# Substitutions in an antibody Fv against a fungal DRBM protein

Target, a DRBM domain-containing protein from Thanatephorus cucumeris (possibly a single domain): MVYKTTPGVRRKLHNRYLFHSIELTHPLAQFLSSPSMPSPYKFEDPSDKSYSAQLQECSERHKFVLEQRLITRPENGRDVHKFYFIIDGIPYTQHTATSTSTVKEAKNEAAGFIINSGILKKFTG

Starting Fv, with each chain numbered sequentially: VH: EVQLVESGGGLVQPGRSLRLSCTTSGFTLSNSVMSWFRQAPGKGLEWVGFIRMNVRNGTAEYAAFVKGRFTISRDDSRSIAYLQMTSLKPEDTAVYYCSRFSSEPFSYDYWGQGTLVTVSS VL: DILMTQTPLSLSVTPGQPASISCKSSQSSLSGNVERLIYWYLQKPGQSPQLLIYENSNRFSGVPERFSGSGSGTDFTLKIRRVEAEDVGVYYCMQIFQPPYTFGQGTKVEIK

This is the structural model for those sequences.
Amino acid sequence: MVYKTTPGVRRKLHNRYLFHSIELTHPLAQFLSSPSMPSPYKFEDPSDKSYSAQLQECSERHKFVLEQRLITRPENGRDVHKFYFIIDGIPYTQHTATSTSTVKEAKNEAAGFIINSGILKKFTG
Amino acid sequence: EVQLVESGGGLVQPGRSLRLSCTTSGFTLSNSVMSWFRQAPGKGLEWVGFIRMNVRNGTAEYAAFVKGRFTISRDDSRSIAYLQMTSLKPEDTAVYYCSRFSSEPFSYDYWGQGTLVTVSS
Amino acid sequence: DILMTQTPLSLSVTPGQPASISCKSSQSSLSGNVERLIYWYLQKPGQSPQLLIYENSNRFSGVPERFSGSGSGTDFTLKIRRVEAEDVGVYYCMQIFQPPYTFGQGTKVEIK
Repeated sequence: MVYKTTPGVRRKLHNRYLFHSIELTHPLAQFLSSPSMPSPYKFEDPSDKSYSAQLQECSERHKFVLEQRLITRPENGRDVHKFYFIIDGIPYTQHTATSTSTVKEAKNEAAGFIINSGILKKFTG
Repeated sequence: EVQLVESGGGLVQPGRSLRLSCTTSGFTLSNSVMSWFRQAPGKGLEWVGFIRMNVRNGTAEYAAFVKGRFTISRDDSRSIAYLQMTSLKPEDTAVYYCSRFSSEPFSYDYWGQGTLVTVSS
Repeated sequence: DILMTQTPLSLSVTPGQPASISCKSSQSSLSGNVERLIYWYLQKPGQSPQLLIYENSNRFSGVPERFSGSGSGTDFTLKIRRVEAEDVGVYYCMQIFQPPYTFGQGTKVEIK
């Protein structure tokens, strides 16, 4: 077991390099590419923690880049929101959520599709 | 201006290896997914594989025909993506193209000119 | 894997006349909420592919207005309102909504 201890630095920080402003979340994967891997994220009942919150936590734990795309257009006099995630630059439009109510609802639904699809196994080990 | 230039193609014998390079400029490679495509003479386009953004050692996915013989990699500091091909077969004879996936427009918008790989005894 | 089927495979058009190319994706096992992203490329003789239409219906920068894309679900169409001599080549549709990414077989467009 090899310890890399730097005097004066104690970092128990979660890797909070993800920006909640649009489009750009870049964990410092090179810095954290040492051989140890976190245990797979355990997803919970969405009534206890929303799908979108869980997906964000999963991305922070496993250091994948999570981005989102929103398309809003009028249909029949109402805004229709279409929302999907982009993981490490790959769009997952097969998991698009469509909502006539809110962007937040569309985001949470799209996160649920991602979580329940099993695709995150490629990113969590 | 966005440019992609493929190089490294040539004539090789079956069973040999070849590394193709995709030299890029006019954009930040580290922000892009890169795909390789190919086109056998007189045939249609075929996706070879992609490499994700350079996180967690830049994971890649491949078409089924690759069967572990090809490896996509990237060197973002030099703005180069690579296609390492091993165990080459005559069926791999094609012009090989690289292209970036752009978020604006949301597409594989620019392609290189291609490099010809001919696998023949 | 998603199969993309183009029809026709060859098209001979009188200059100034319209052309229409169909691209159909195989039945997805996914729900009806799937957003299918398909793309149209033109490969002119001796050239690499060039993007015409992205995300089903958006023209790429510099693409003439005579080109339009439409469609949803499994059925997509590229139309050229008035074919010009410079439009000859092979047209491909490509899907990127599900890896492995796949192309149609191509439609060769010629001027008669």

The site spanned target strands carrying R69, K82, Y84 and I86, loops around V65 and from D88 to T96, and helical K122 and F123. All structures were modeled, and the effects on binding are untested estimates. Each round was compared with the template, meaning the best design up to that point.

## Round 1

Heavy V to P at position 55 was paired with light S to R at position 31. The valine had rested against target V65, while the serine had no steady contact. The pair was predicted to bind better and became the template. The pose shifted, P55 only grazed V65, and R31 reached target F113. Arginine's length may have helped, though neither substitution was tested alone.

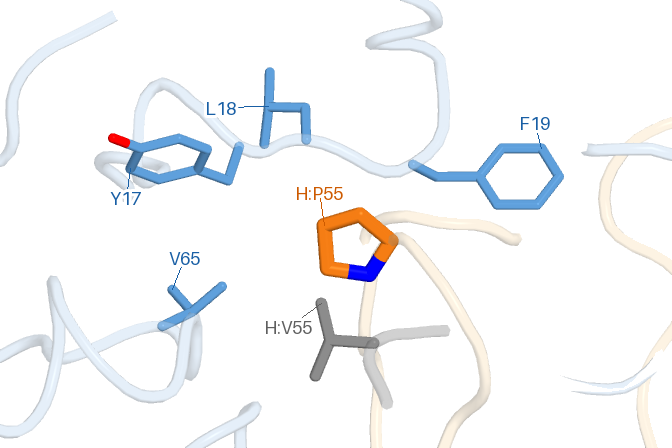
Heavy V to P at position 55 near target V65, with the old side chain gray, the new one orange and target residues blue. In every panel, a dashed line is a polar contact in that particular model; the discussion ignores those that don't recur across predictions.

## Round 2

Heavy V to N at position 33 came with light E to Y at position 55. V33 had lain against target G89 and I90, and E55 had formed a salt bridge with target R69. Binding was predicted to weaken greatly, so the template stayed. No reliable pose emerged. Removing the charge or putting a polar amide beside I90 could each have contributed.

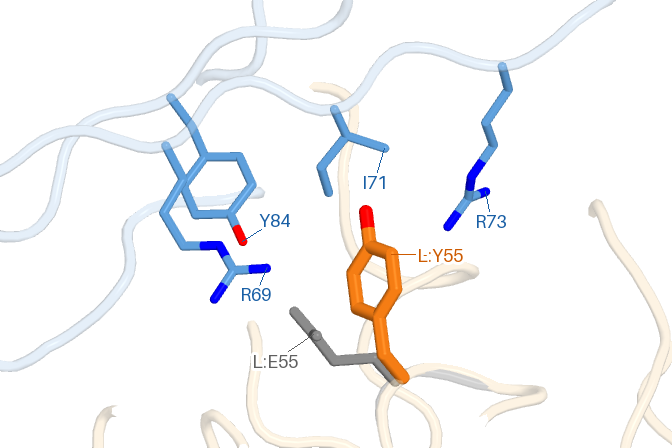
Light E to Y at position 55, overlaid on the template's pose near target R69, I71, R73 and Y84.

## Round 3

Heavy P to V at position 105 replaced a CDR-H3 residue with no steady target contact. This was expected to enhance affinity and was carried forward. Valine made no steady contact either, but the pose shifted and light L37 gained target I71 and Y84. Removing proline's backbone constraint may have let the loop settle differently.

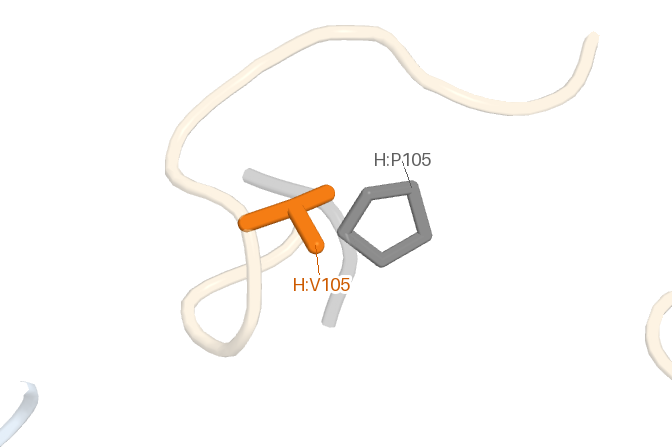
Heavy P to V at position 105, with no target residue close enough to draw.

## Round 4

The light chain received R to I at position 31 and F to L at position 97. R31 had hydrogen-bonded to target Q94's backbone and touched F113, while F97 had lain against T93 and Q94. The pair was predicted to be severely damaging and was dropped. Its pose was too uncertain to interpret, although isoleucine cannot supply arginine's side-chain hydrogen bond.

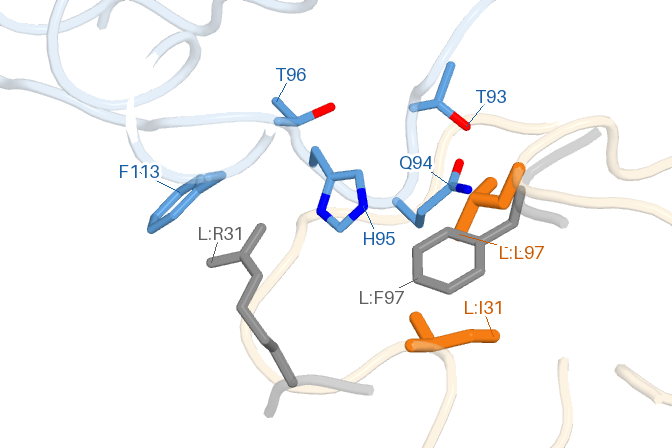
Light R to I at position 31 and F to L at position 97, overlaid on the template's pose near target T93, Q94 and F113.

## Round 5

Heavy M to I at position 53 accompanied light V to S at position 34. M53 had contacted target V65, D88 and G89, with a backbone hydrogen bond to D88, while V34 had only brushed T93, Q94 and T96. Predicted binding strengthened, making this the template. I53 kept methionine's contacts, and S34 remained marginal. Heavy R52 gained a hydrogen bond to target Y92, and heavy N54 one to K63's backbone, suggesting a better-seated CDR-H2.

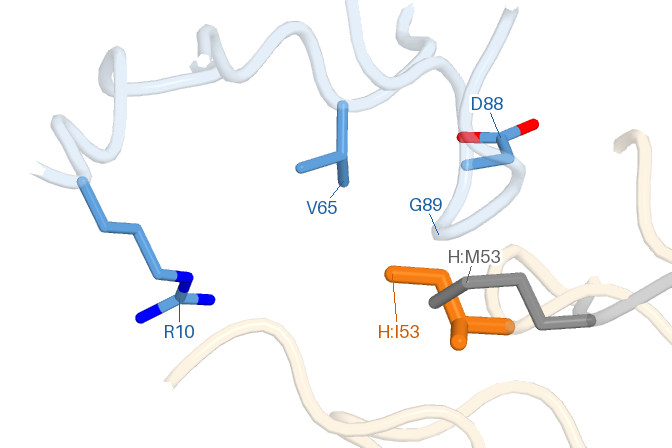
Heavy M to I at position 53 beside target V65, D88 and G89.

## Round 6

Heavy F to G at position 106 removed a ring that had leaned on target R69 and I86. The variant was predicted to bind worse and was set aside. Glycine scarcely reached R69 and Y84, and heavy R52 lost contacts. New hydrogen bonds from the CDR-H3 backbone to R69 apparently did not make up the difference.

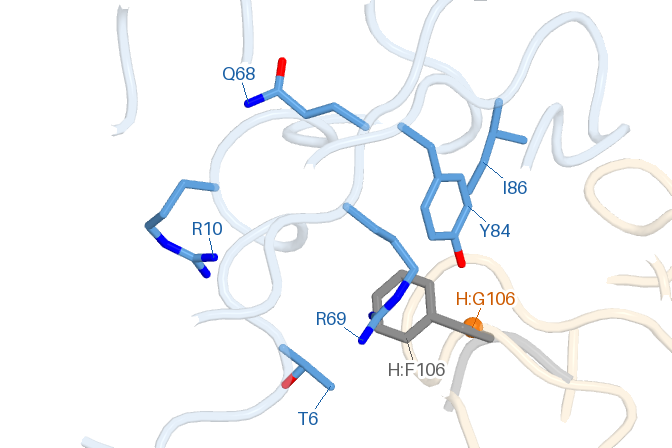
Heavy F to G at position 106 near target R69, Y84 and I86.

## Round 7

Light I to E at position 96 altered a residue whose backbone had hydrogen-bonded to target T93. Affinity was expected to fall sharply, and the template stood. The pose shifted, that bond disappeared, and light L37 lost target Y84 and T93. A carboxylate may have been costly to accommodate near target P91.

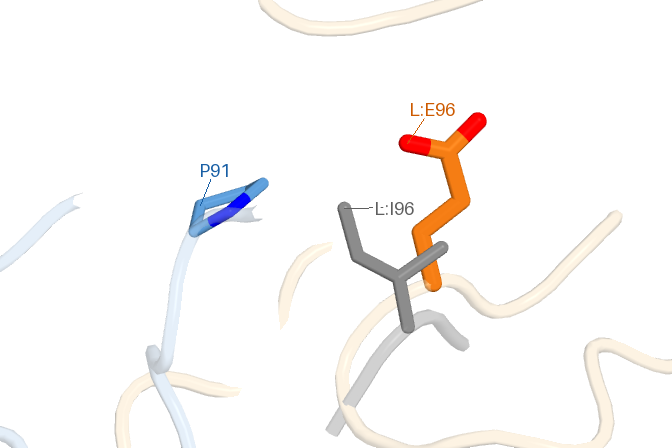
Light I to E at position 96 near target P91.

## Round 8

The heavy chain took S to T at position 103 and F to D at position 106. S103 had grazed target E67, and F106 had covered R69 and I86. This variant was predicted to bind far worse and was discarded. In a shifted pose, T103 brushed target R10, while D106 formed a salt bridge with R69 and a hydrogen bond to Y84. These polar gains seemingly could not offset the lost nonpolar contacts, including light L37's with Y84 and T93.

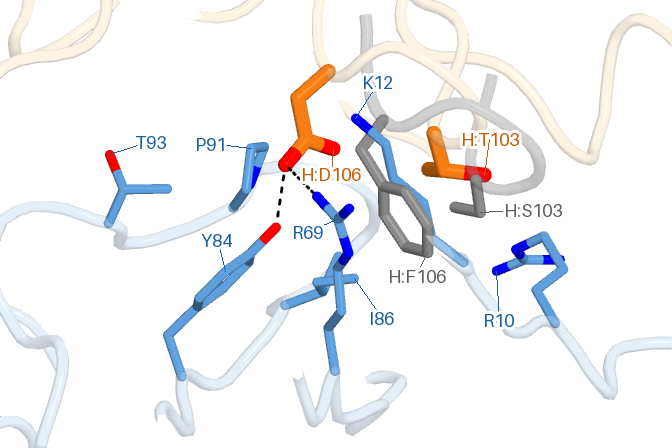
Heavy S to T at position 103 and F to D at position 106 near target R10, R69, Y84 and I86.

## Round 9

Heavy F to L at position 50 changed a side chain resting on target I90. It was predicted to weaken binding and was not kept. Leucine still touched I90, but heavy N57 lost target F123. The broader ring perhaps supported CDR-H2 better.

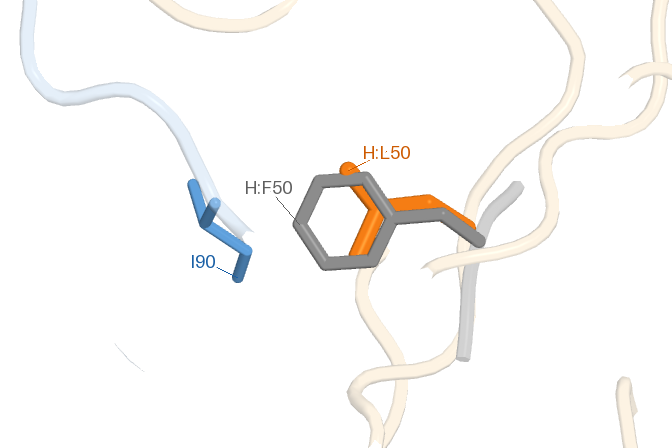
Heavy F to L at position 50 beside target I90.

## Round 10

Heavy V to A at position 33 was combined with heavy N to R at position 57. V33 had contacted target G89 and I90, and N57 had touched F123. Together they were predicted to be advantageous and formed the next template. The pose shifted, with A33 keeping valine's contacts and R57 making no steady ones. The contacts did not explain the gain.

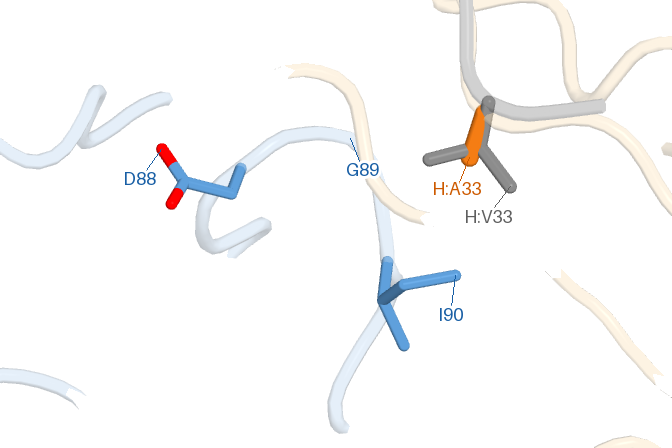
Heavy V to A at position 33 near target D88, G89 and I90.

## Round 11

Light F to T at position 97 came with light Q to S at position 98. F97 had lain against target Q94 and shared a backbone hydrogen bond with it, whereas Q98 had only skimmed it. The pair was predicted to be tolerated, with no clear gain, so the template remained. Both replacements preserved those contacts, suggesting that the ring was dispensable here.

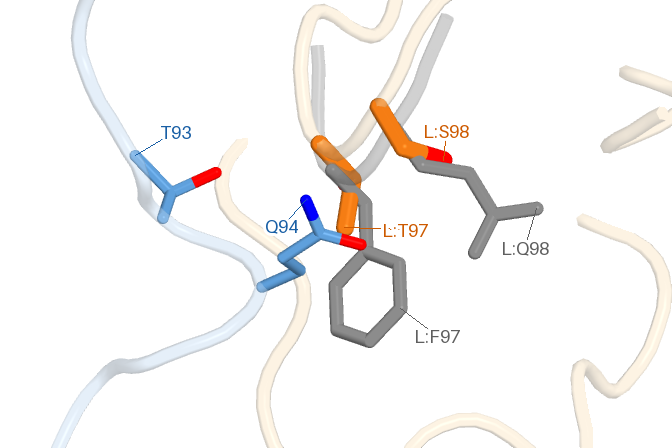
Light F to T at position 97 and Q to S at position 98 near target T93 and Q94.

## Round 12

Heavy N to L at position 31 joined light Y to S at position 101. N31 had no steady contact, and Y101 had barely reached target I90 and P91. The combination was expected to reduce affinity greatly and was dropped. Neither replacement held a target contact, and the shifted pose lost the backbone hydrogen bonds from light E55 to R73 and light F97 to Q94. Either original residue may have supported the loops indirectly.

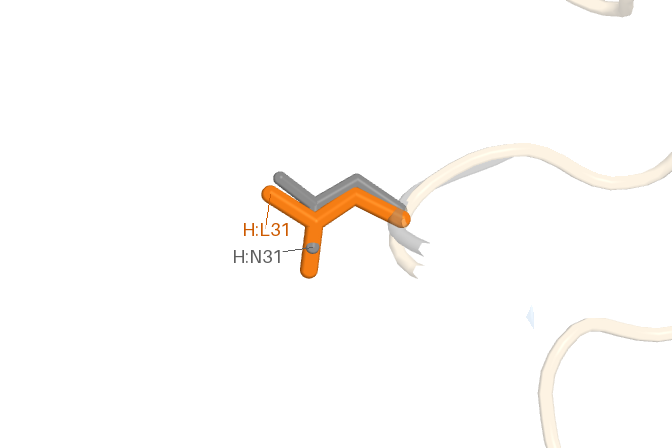
Heavy N to L at position 31, with no target residue close enough to draw.

## Round 13

Light N to D at position 56 placed a charge where asparagine had grazed target R73. Predicted binding was essentially unchanged, and the template was retained. D56 formed a salt bridge with R73, whose benefit may have been offset by the cost of shedding water.

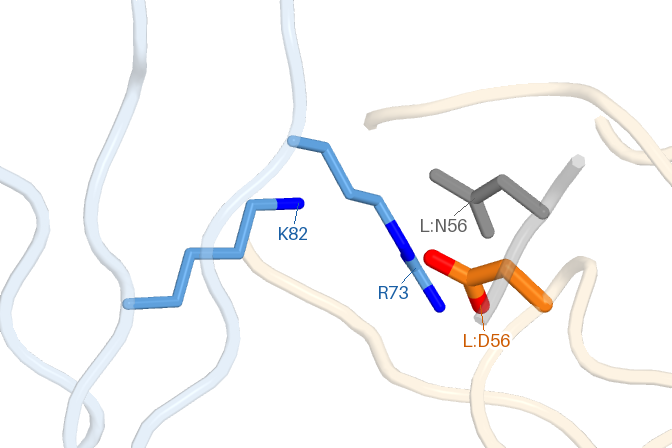
Light N to D at position 56 near target R73 and K82.

## Round 14

Heavy N to K at position 54 was paired with light F to L at position 97. N54 had hydrogen-bonded to target D88, and F97 had engaged Q94. The pair was predicted to be highly damaging and went no further. K54 touched V65 and D88 without a hydrogen bond or salt bridge, while L97 contacted T93 and Q94. The pose shifted, and light CDR-L2 lost bonds to target R73. Leucine also featured in round 4, making it suspect, but it was never isolated.

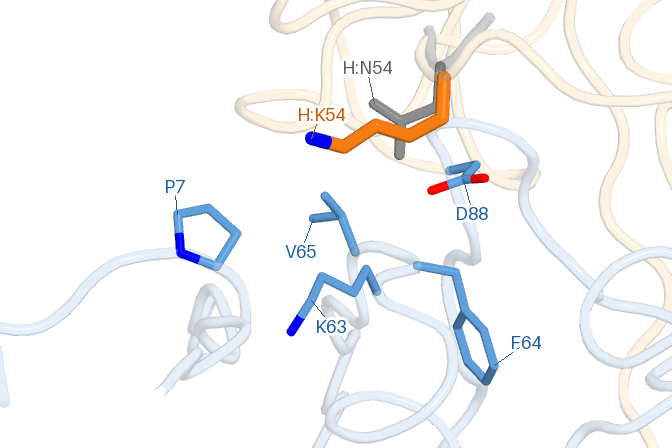
Heavy N to K at position 54 near target K63, V65 and D88.

## Round 15

Light E to Y at position 55 was tried alone. The glutamate had a salt bridge with target R69, hydrogen bonds to Y84 and (through backbone) R73, and contact with I71. The variant was predicted to bind much worse, leaving the template in place. No dependable pose was found. A bulky neutral ring probably could not sustain this network, which may also explain round 2.

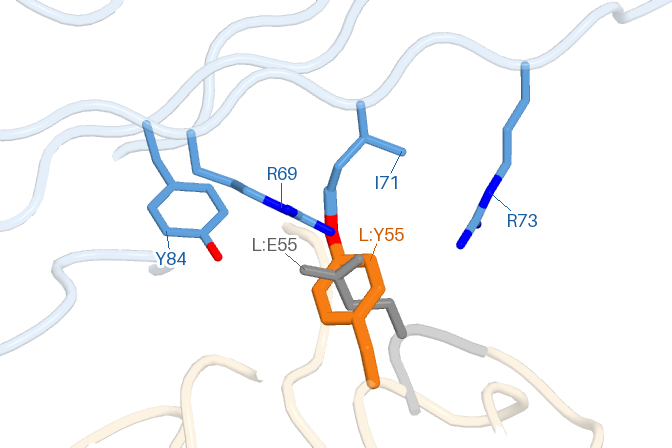
Light E to Y at position 55, overlaid on the template's pose near target R69, I71, R73 and Y84.

## Round 16

Heavy F to G at position 106 returned, with light R to Q at position 31. F106 had covered target R69 and I86, while R31 had hydrogen-bonded to Q94 and H95 and touched F113. Expected affinity stayed about level, and the template was kept. Both replacements made only faint contacts, but heavy F101 reached I86 and the CDR-H3 backbone bonded to R69. This rearrangement may have compensated, although the template and companion substitution both differed from round 6.

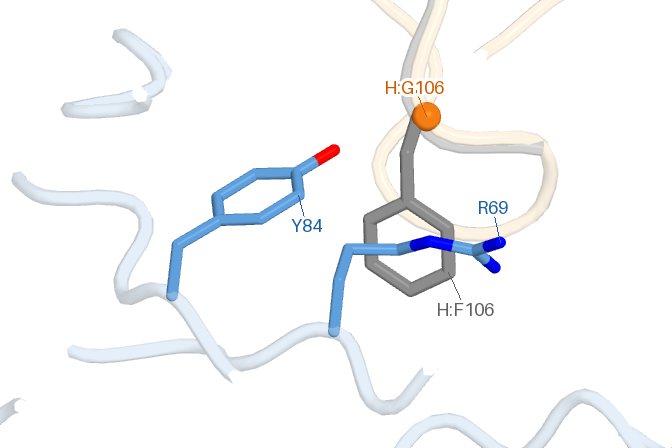
Heavy F to G at position 106 near target R69 and Y84.

## Round 17

Heavy F to D at position 106 alone replaced the ring lying against target R69 and I86. It was predicted to weaken binding drastically and was not adopted. No trustworthy pose resulted. Since glycine had fared less badly, a charge beside I86 was probably a liability beyond the loss of the ring.

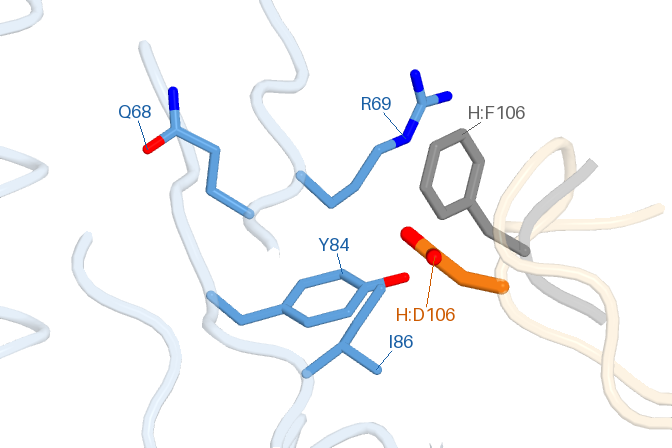
Heavy F to D at position 106, overlaid on the template's pose near target R69, Y84 and I86.

## What the predictions favor

The best design came from round 10 and carried the substitutions of rounds 1, 3, 5 and 10. It was predicted to bind far better than the start, with a confidently modeled interface.

Final Fv: VH: EVQLVESGGGLVQPGRSLRLSCTTSGFTLSNSAMSWFRQAPGKGLEWVGFIRINPRRGTAEYAAFVKGRFTISRDDSRSIAYLQMTSLKPEDTAVYYCSRFSSEVFSYDYWGQGTLVTVSS VL: DILMTQTPLSLSVTPGQPASISCKSSQSSLRGNSERLIYWYLQKPGQSPQLLIYENSNRFSGVPERFSGSGSGTDFTLKIRRVEAEDVGVYYCMQIFQPPYTFGQGTKVEIK

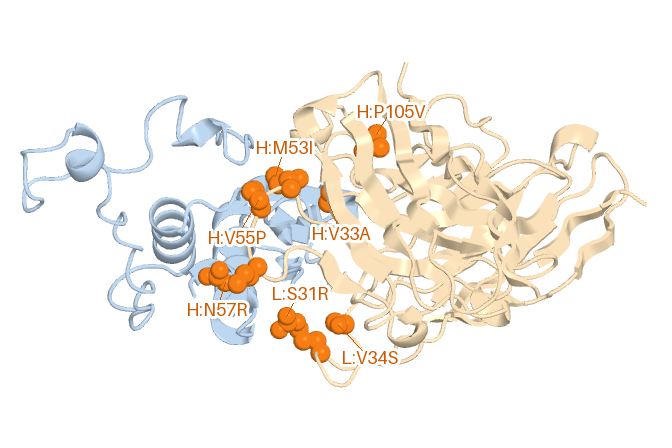
The final complex, with the target pale blue, the binder pale orange and the changed side chains as orange spheres.

The predictions favor nonpolar cover for the target's hydrophobic surface: small heavy A33 and aromatic F50 at I90, heavy I53 at V65, heavy F101 at P91, and light L37 at I71 and Y84. Heavy position 106 is best left aromatic over R69 and I86, though glycine was tolerated in one combination.

Among polar contacts, the best-supported preference is for acidic light E55 facing target R69. The final model also pairs light E35 with K82 and heavy E61 with K122, and has heavy N54 and R56 engaging D88. Light R31 and the backbones of light I96 and F97 hold target T93 to H95.

The predictions argue against tyrosine at light 55, acids at light 96 or heavy 106, and leucine at heavy 50, and more tentatively against leucine at light 97. They give no reason to add a salt bridge for its own sake, least of all at the expense of nonpolar contact.